# Mutating a minibinder against a phage tail protein

A phenylalanine on a strand of the target, a phage tail protein, lies against the first and last helices of a 79-residue minibinder. The binding effects described here come from computed structures, and nothing has been measured.

Target: MTMDILKGLLLINGVDVFVDYGAFLAEEKAGDTKNYSALLKPPSAKPHTAVSFREKDGEKLPDALLPAWEARDVTLQFAIIAADRAQFLSRYSSFLKFLKAGNKGWLTINPPELGRSYRMYYKDCTDYTQLTDFGGEVIAKFSVKFREPVPSL

Starting binder: MRIITREEVEEFLEKRGIDFEELVEAVREAFREGRLSRISVIDSISKYLKENPDKYPGVDKKDDDILWGIISYVIFRLQ

Structure prediction before any mutation:
């Protein structure tokens, strides 16, 4: 019968964001894979502490290097689908409030297909674009920037 | 990015002899049978349209806005 193709694809703090908000990960353009690239991108290494002397080539570092990962920003591209403009505005507002509030501000972002979770917090929402006017039905895209202060591999 | 209307999508499909209900059912069946990935629904539908130019002539040569409109309209009908 009816197949719910968008359900169960993204959990945030245990919430299926499609079920609760009509939200799903969508690319900026059809055929784009930027969401997967953003989530899977490895973190950058922190610069090591180094000293540079004018009279000597290069830099001096300690014998033991203590490598660590940098915090990273992750931008994810979302869409919200709604049956009418009122539902869209409610879903959009509620979703952003949900992301801001989190669990004491924290978001556990779990795309089950990737087999891992990411601990992040909300930073910003940009690039809002309504793509359709189908006699009330709405789909719109927007970007949300998150920060993962302690990335894990 | 411009707003894509239902009329624009319907006109595009009609001019190319594409039956929208048949398209929706073909996509639905492809998802049901596992031939299209649910992890990237938009990308999967886009690839399906582009890989079947005999059924969907001109879609592979259209700008991203109208392609996105077609995909969105299909998604509305799949729900």
């Amino acid at each position: 019968m009816t197949m719910d193709i968008l359900k169960g694809l993204l959990l945030i703090n245990g919430v299926d964001v499609f079920v609760d908000y009509g939200a799903f990960l969508a690319e900026e353009k059809a055929g784009d894979t930027k969401n997967y690239s953003a989530l899977l991108k490895p973190p950058s290494a922190k610069p090591h502490t180094a000293v540079s002397f004018r009279e000597k080539d290069g830099e001096k570092l300690p014998d033991a290097l203590l490598p660590a990962w940098e915090a990273r920003d992750v931008t994810l591209q979302f869409a919200i689908i709604a049956a009418d403009r009122a539902q869209f505005l409610s879903r959009y507002s509620s979703f952003l409030k949900f992301l801001k509030a989190g669990n004491k501000g924290w978001l556990t972002i779990n795309p089950p297909e990737l087999g891992r979770s990411y601990r992040m917090y909300y930073k910003d929402c940009t690039d809002y674009t309504q793509l359709t006017d189908f006699g009330g039905e709405v789909i719109a895209k927007f970007s949300v920037k998150f920060r993962e202060p302690v990335p894990s591999l | 990015m411009r707003i894509i209307t239902r009329e624009e999508v319907e006109e595009f499909l009609e001019k190319r002899g594409i039956d929208f209900e048949e398209l929706v059912e073909a996509v639905r069946e492809a998802f049901r049978e596992g031939r299209l990935s649910r992890i990237s629904v938009i990308d999967s539908i886009s690839k399906y349209l582009k890989e079947n130019p005999d059924k969907y002539p001109g879609v592979d040569k259209k700008d991203d806005d109208i392609l996105w409109g077609i995909i969105s309209y299909v998604i509305f009908r799949l729900q």

Each mutant is made from, and compared with, the baseline: the best design so far. Mutations are always in the binder.

## R6->N, R38->Y, I42->V, L67->V

Binder R6 touches target F134 and forms a salt bridge with E137. R38 hydrogen-bonds to the target backbone at D4, I5 and K7, while I42 meets target F24 and A26, and L67 meets A30. What follows from replacing all four?

Prediction: Binding diminishes sharply. No reliable complex emerges, so the loss cannot be traced to one mutation.

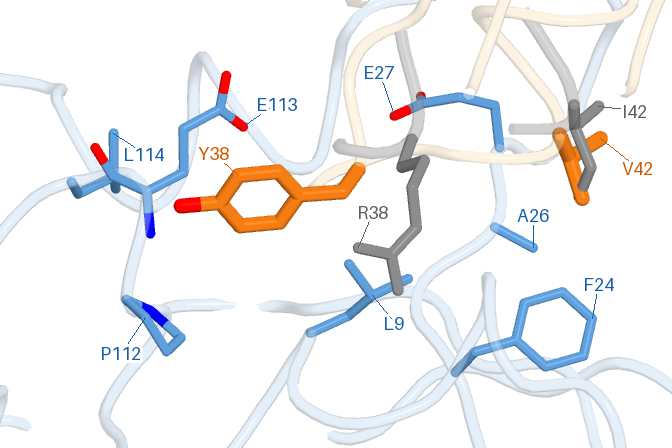
R38->Y and I42->V near target L9, F24 and A26, with old side chains gray, new ones orange and target residues blue. Throughout, dashed lines are the polar contacts of just the one model drawn; the discussion ignores those that don't recur across predictions.

## R6->Q, I39->F, S40->M, F76->L

Binder R6 pairs with target E137, and I39 rests on Y36 and E113. S40 has no stable partner, while F76 covers target I81, F134 and E137 through I139. How does this mutant fare?

Prediction: Binding stays about level. F39 adds target L114, M40 reaches E27 and T33, and Q6 bonds to the backbone at D133 and G135. L76 loses target I81 and V138, so gains and losses may cancel.

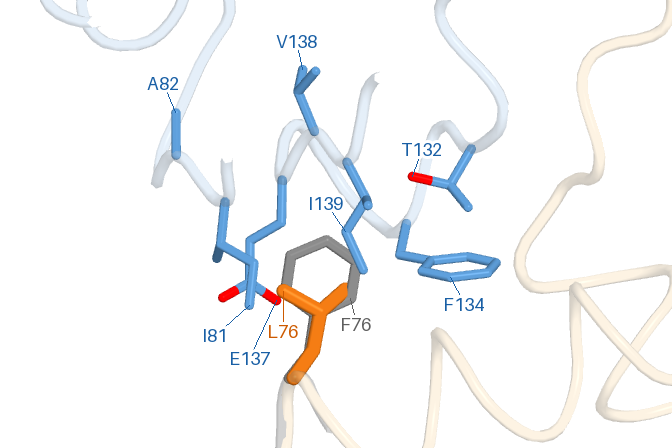
F76->L beside target I81, F134, E137 and I139.

## S72->M

Binder S72 only grazes target T132, F134 and I139. What does a longer, nonpolar side chain do?

Prediction: It leaves binding essentially unchanged. M72 settles against target I139, apparently too little to matter alone.

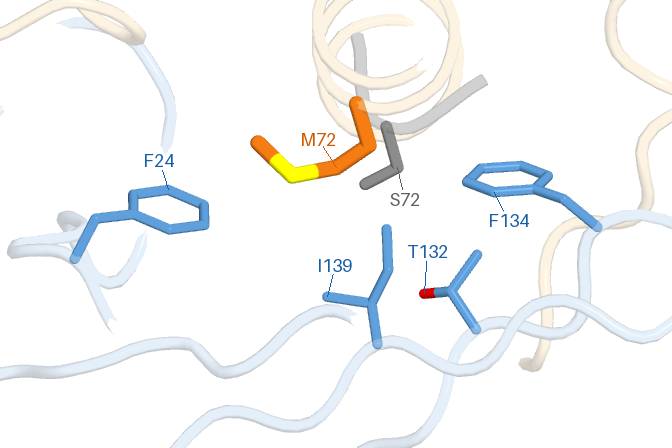
S72->M among target F24, T132, F134 and I139.

## R32->M

Binder R32, in helix 2, brushes target M1 and M3. Does removing its charge matter?

Prediction: Binding is much the same. M32 leans on target M1, and contact with this chain end is probably worth little.

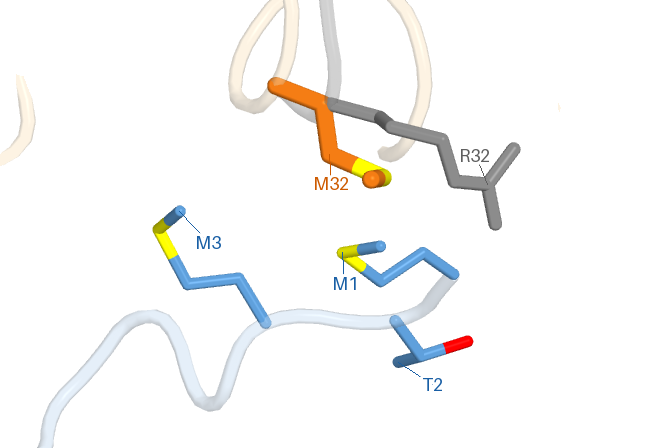
R32->M near target M1, T2 and M3.

## R38->N, S40->T, L67->F, W68->F

Binder R38 holds the target's N-terminal backbone, and S40 has no regular contact. L67 touches target A30, and W68 lies on L131 and K141. What do these replacements do?

Prediction: They diminish binding, and the model finds no convincing placement. Asparagine may be too short for arginine's hydrogen bonds, but the other mutations could contribute.

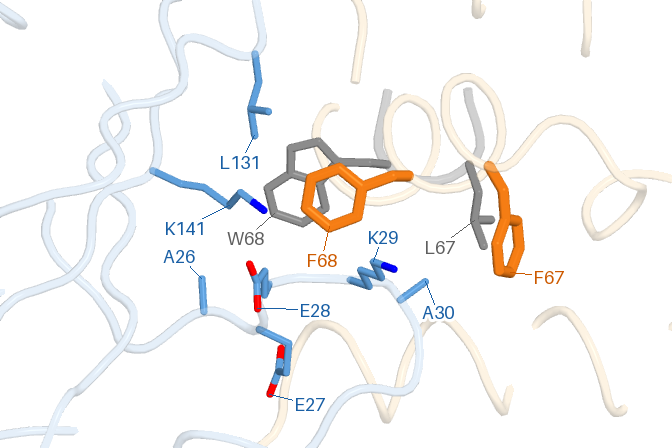
W68->F and L67->F near target A30, L131 and K141.

## S37->P, I39->F, S40->M, S72->M

Binder S37 and S40 lack lasting contacts, I39 sits on target Y36 and E113, and S72 skims I139. What happens when they change together?

Prediction: The combination is predicted to boost binding and becomes the baseline. F39 spreads over target L25, Y36, E113 and L114, M40 meets E27, T33 and Y36, and M72 meets I139. P37 stays clear of the target but may stiffen its loop. The other three have appeared in neutral mutants, so the gain may require the combination.

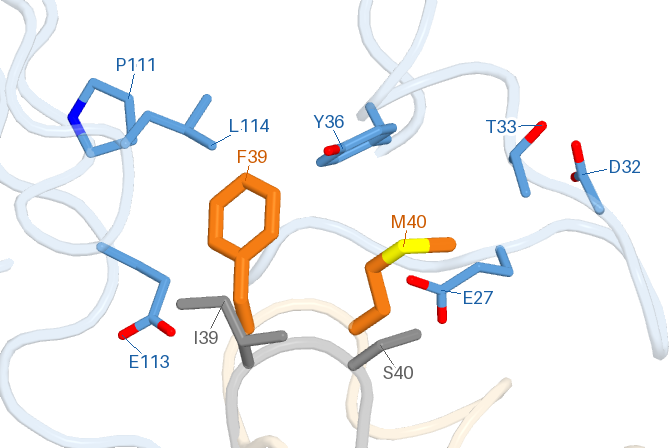
I39->F and S40->M beside target E27, T33, Y36, E113 and L114.

## R6->P, V41->D, D43->E, Q79->N

Binder R6 pairs with target E137, V41 nestles against L6 and F24, D43 bonds to the G31 backbone, and Q79 touches F18. How does binding respond?

Prediction: A steep drop is expected, with no trustworthy complex. Aspartate in a nonpolar patch and proline in a helix are both plausible causes.

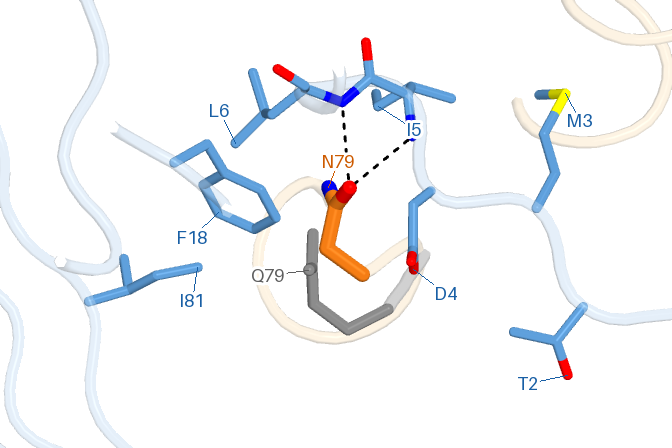
Q79->N near target L6, F18 and I81.

## R38->V, I42->Y, W68->Y, M72->Y

Binder R38 bonds to the target backbone at I5 and K7. I42 meets target A26 and E27, W68 meets E28 and L131, and M72 meets I139. What do a valine and three tyrosines bring?

Prediction: This mutant is predicted to diminish binding. Y72 touches a broader patch and Y68 bonds to the target backbone at E28 and K29. However, V38 keeps only target L9, and Y42 lacks the backbone bond to E27. The lost hydrogen bonds may outweigh the added surface.

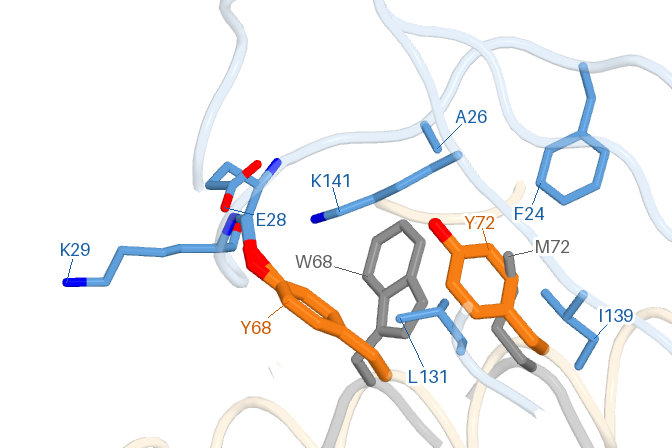
W68->Y and M72->Y near target F24, E28, K29 and I139.

## M1->L, I3->Q, R32->Y, I42->V

Binder M1 touches target L131, and I3 runs along L131 to D133. R32 is now without a partner, and I42 meets target A26 and E27. What is the net effect?

Prediction: Binding hardly moves. L1 and Q3 make less contact, Y32 finds target M3, and V42 sits on F24 and A26. The binder's first few side chains seem tolerant of change.

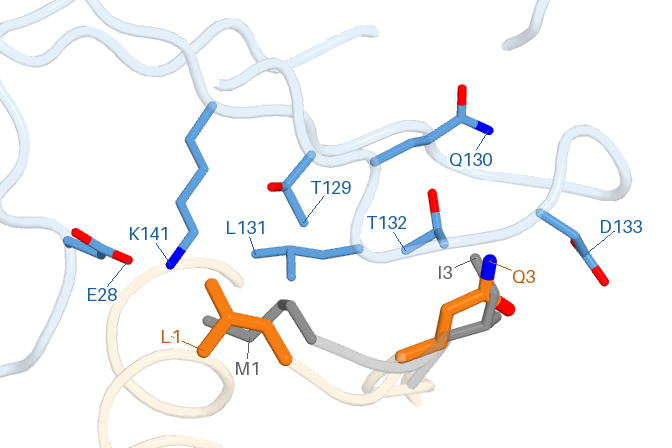
I3->Q and M1->L beside target T129, L131, T132 and D133.

## R6->N

Binder R6 forms a salt bridge with target E137. What does a short, neutral amide do here?

Prediction: No real change in binding results. N6 rests on target F134, and binder I4 gains a backbone bond with target D133. The salt bridge appears dispensable.

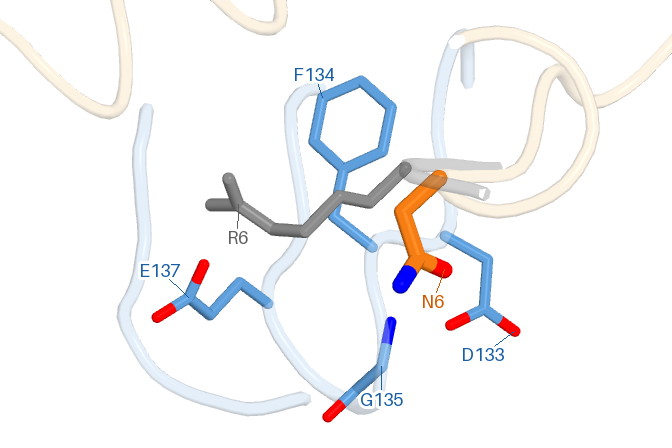
R6->N near target D133, F134 and E137.

## R2->K, F31->L, R38->F, F76->K

Binder R2 grazes target L131, while F31 and R38 both lean on I5, with R38 also bonding to the backbone. F76 covers target I81, A82, E137 and I139. Where does this mutant land?

Prediction: Binding diminishes greatly, and no dependable arrangement is found. Phenylalanine cannot supply arginine's side-chain hydrogen bonds, which is one possible cause among several.

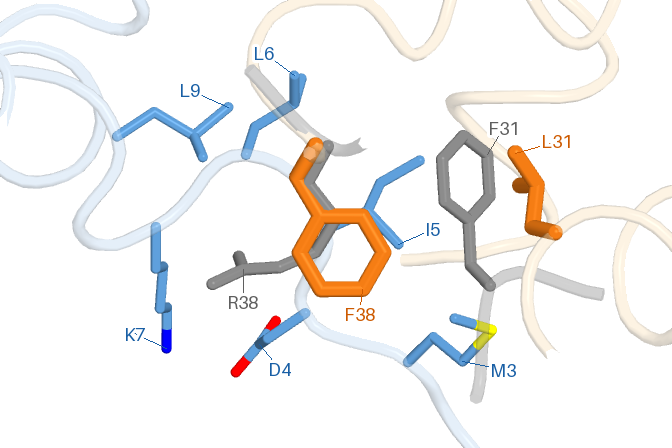
R38->F and F31->L near target M3, I5, K7 and L9.

## I3->Q, L67->Y, F76->Y, Q79->F

Binder I3 lines target L131 to D133, and L67 currently has no firm contact. F76 lies on the patch around target I81, and Q79 on F18. What do new aromatic groups in and after helix 4 do?

Prediction: The mutations are predicted to diminish binding severely, leaving the complex uncertain. Q3 is tolerated in an earlier mutant, so crowding by the aromatic groups is a reasonable guess.

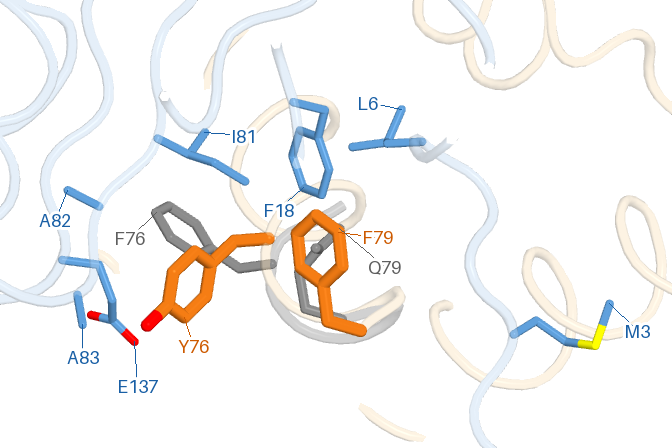
Q79->F and F76->Y near target F18, I81 and E137.

## M40->W

Binder M40 fits against target E27, T33 and Y36. How does tryptophan compare?

Prediction: It diminishes binding. W40 keeps target Y36 but trades E27 and T33 for N35, and binder I42 loses its hold on target E27. The rigid ring probably disturbs a fit that flexible methionine allows.

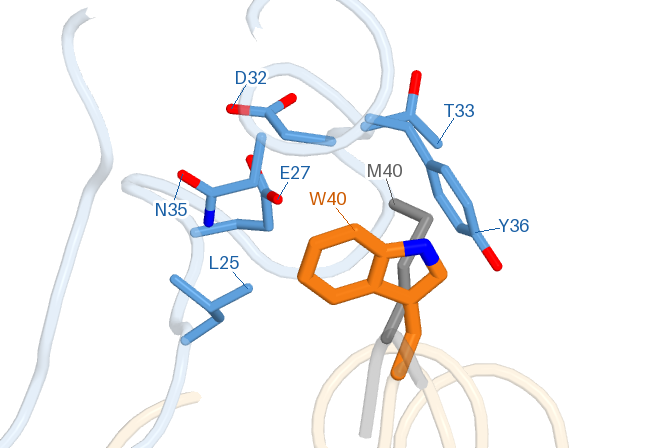
M40->W beside target E27, T33, N35 and Y36.

## R6->Q, E29->R, I42->F, S46->A

Binder R6 pairs with target E137, and E29 has no consistent contact. I42 meets target A26 and E27, while S46 just reaches A30. What comes of this set?

Prediction: A boost in binding is expected, and all four mutations enter the baseline. F42 spans target A26, E27 and A30, and A46 also sits against A30. Q6 touches target F134 and makes a backbone bond with D133, while R29 has no partner. Better nonpolar cover of the target loop may help, though no mutation is isolated.

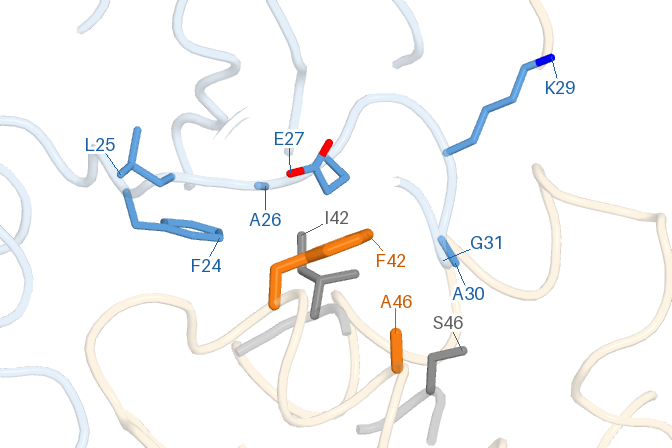
I42->F and S46->A along target A26, E27 and A30.

## F42->E

Binder F42 lies across target A26, E27 and A30. What does a carboxylate do in its place?

Prediction: Binding diminishes drastically. E42 bonds to the target's E27 backbone but gives up A26 and A30. Losing nonpolar cover while putting negative charge beside a glutamate likely costs far more than that bond returns.

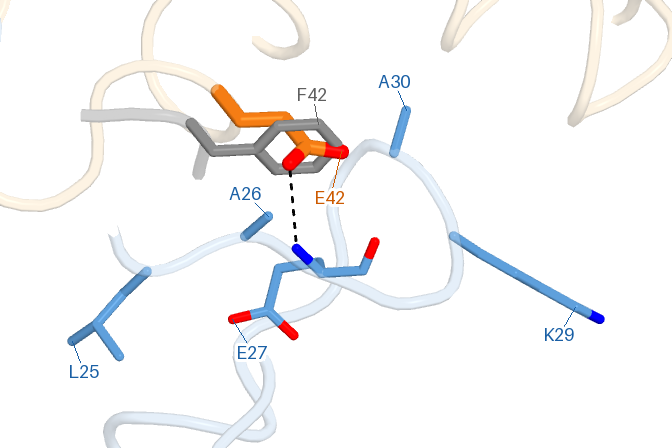
F42->E near target A26, E27 and A30.

## F76->A

Binder F76 now touches target I81 and E137. What happens without its ring?

Prediction: Alanine is predicted to boost binding and joins the baseline. A76 scarcely reaches either residue, while binder Q79 gains a hydrogen bond to target E137. The smaller side chain may let the end of helix 4 seat more comfortably.

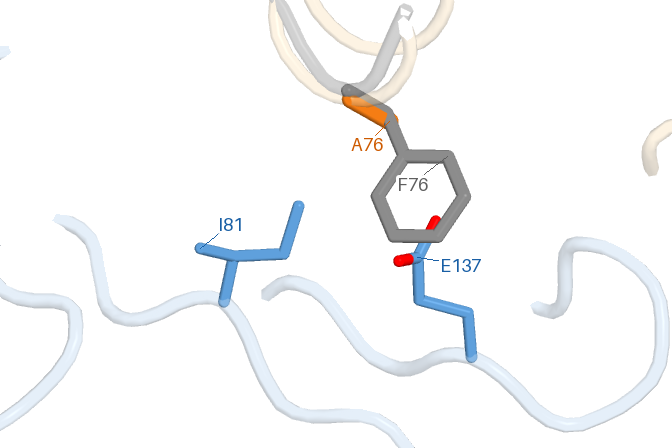
F76->A beside target I81 and E137.

## I3->L, R38->Q, V41->F, D43->I

Binder I3 touches target T132, and R38 bonds to I5, K7 and E113. V41 rests on target L6 and L9, and D43 sits near the like-charged E27. What does replacing them achieve?

Prediction: A large loss of binding is computed, without a credible complex. Any relief of charge repulsion may be swamped by losing R38 or crowding position 41.

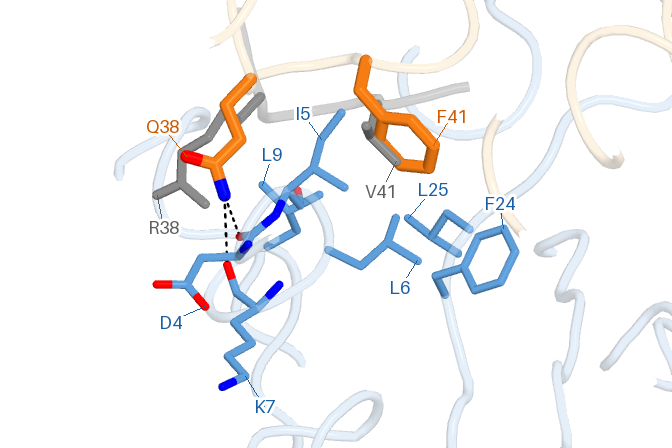
R38->Q and V41->F near target I5, L6, K7 and L9.

## R38->Q, M40->G, D43->S, Y73->M

Binder R38 links target I5 and K7 with E113, including a salt bridge to the latter. M40 touches target L25 and N35, D43 neighbours E27, and Y73 lies on F134. How does this mutant compare?

Prediction: It is predicted to diminish binding heavily. S43 gains hydrogen bonds to target E27 and G31, and M73 keeps F134. But Q38 retains only a bond to target D4 and contact with I5, and G40 makes almost no contact. These two losses probably dominate.

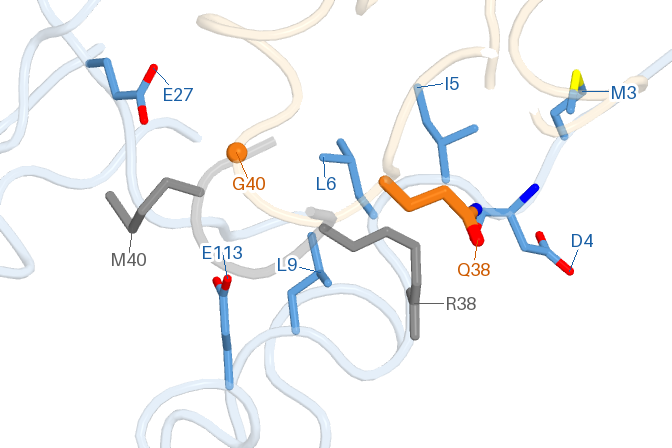
R38->Q and M40->G near target D4, I5, E27 and E113.

## R32->E

Binder R32 now leans on target M3. What does reversing its charge do?

Prediction: Glutamate boosts binding and is kept. E32 still touches target M3 and adds a hydrogen bond to its backbone. That bond, which neither methionine nor tyrosine makes here, may explain the gain.

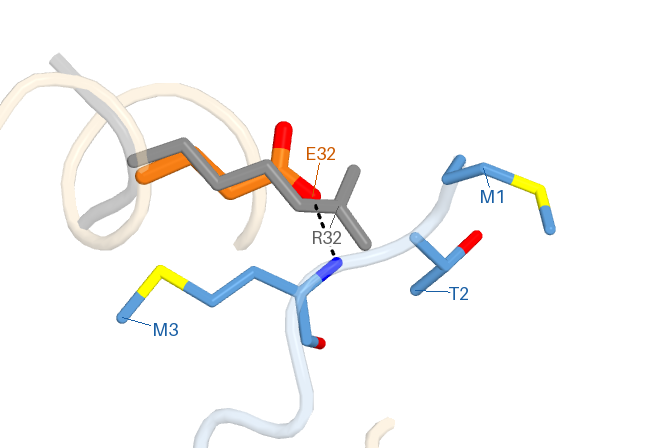
R32->E beside target M1, T2 and M3.

## What this target wants from a binder

The best design is the R32->E mutant: MRIITQEEVEEFLEKRGIDFEELVEAVRRAFEEGRLPRFMVFDSIAKYLKENPDKYPGVDKKDDDILWGIIMYVIARLQ

It carries R6->Q, E29->R, R32->E, S37->P, I39->F, S40->M, I42->F, S46->A, S72->M and F76->A. Its interface is modelled with confidence, and its predicted binding far exceeds that of the start.

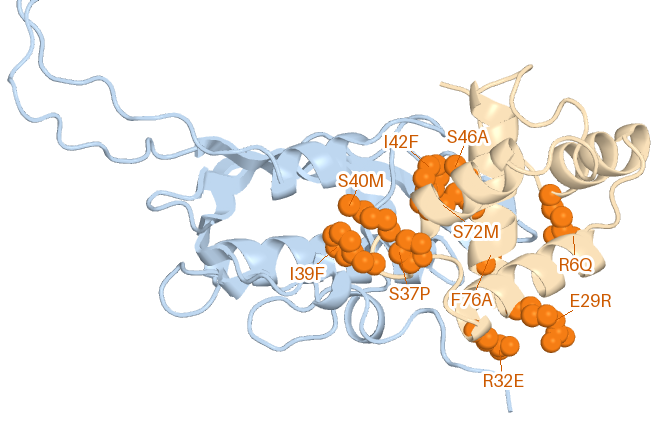
The final complex, with the target pale blue, the binder pale orange and side chains that differ from the start as orange spheres.

The predictions favor a binder that hydrogen-bonds to the target's backbone, using R38 at target I5 and K7, E32 at target M3, and its own main chain at target L131 and D133. Every mutant lacking R38 fares worse, although that position is never changed alone.

They also favor well-fitted nonpolar side chains: F39 against target Y36 and L114, flexible M40 beside Y36, V41 on L6 and L9, and F42 with A46 over the A26 to A30 loop. Binder M72 and Y73 cover target F134, while position 76 does best with a small residue. Positions 1, 3 and 6 appear more forgiving.

The clearest things to avoid are glutamate at binder position 42 and tryptophan at 40. Mutants that put charge or bulk at 41, or crowd the end of helix 4, are also disfavored, though the individual causes are less certain.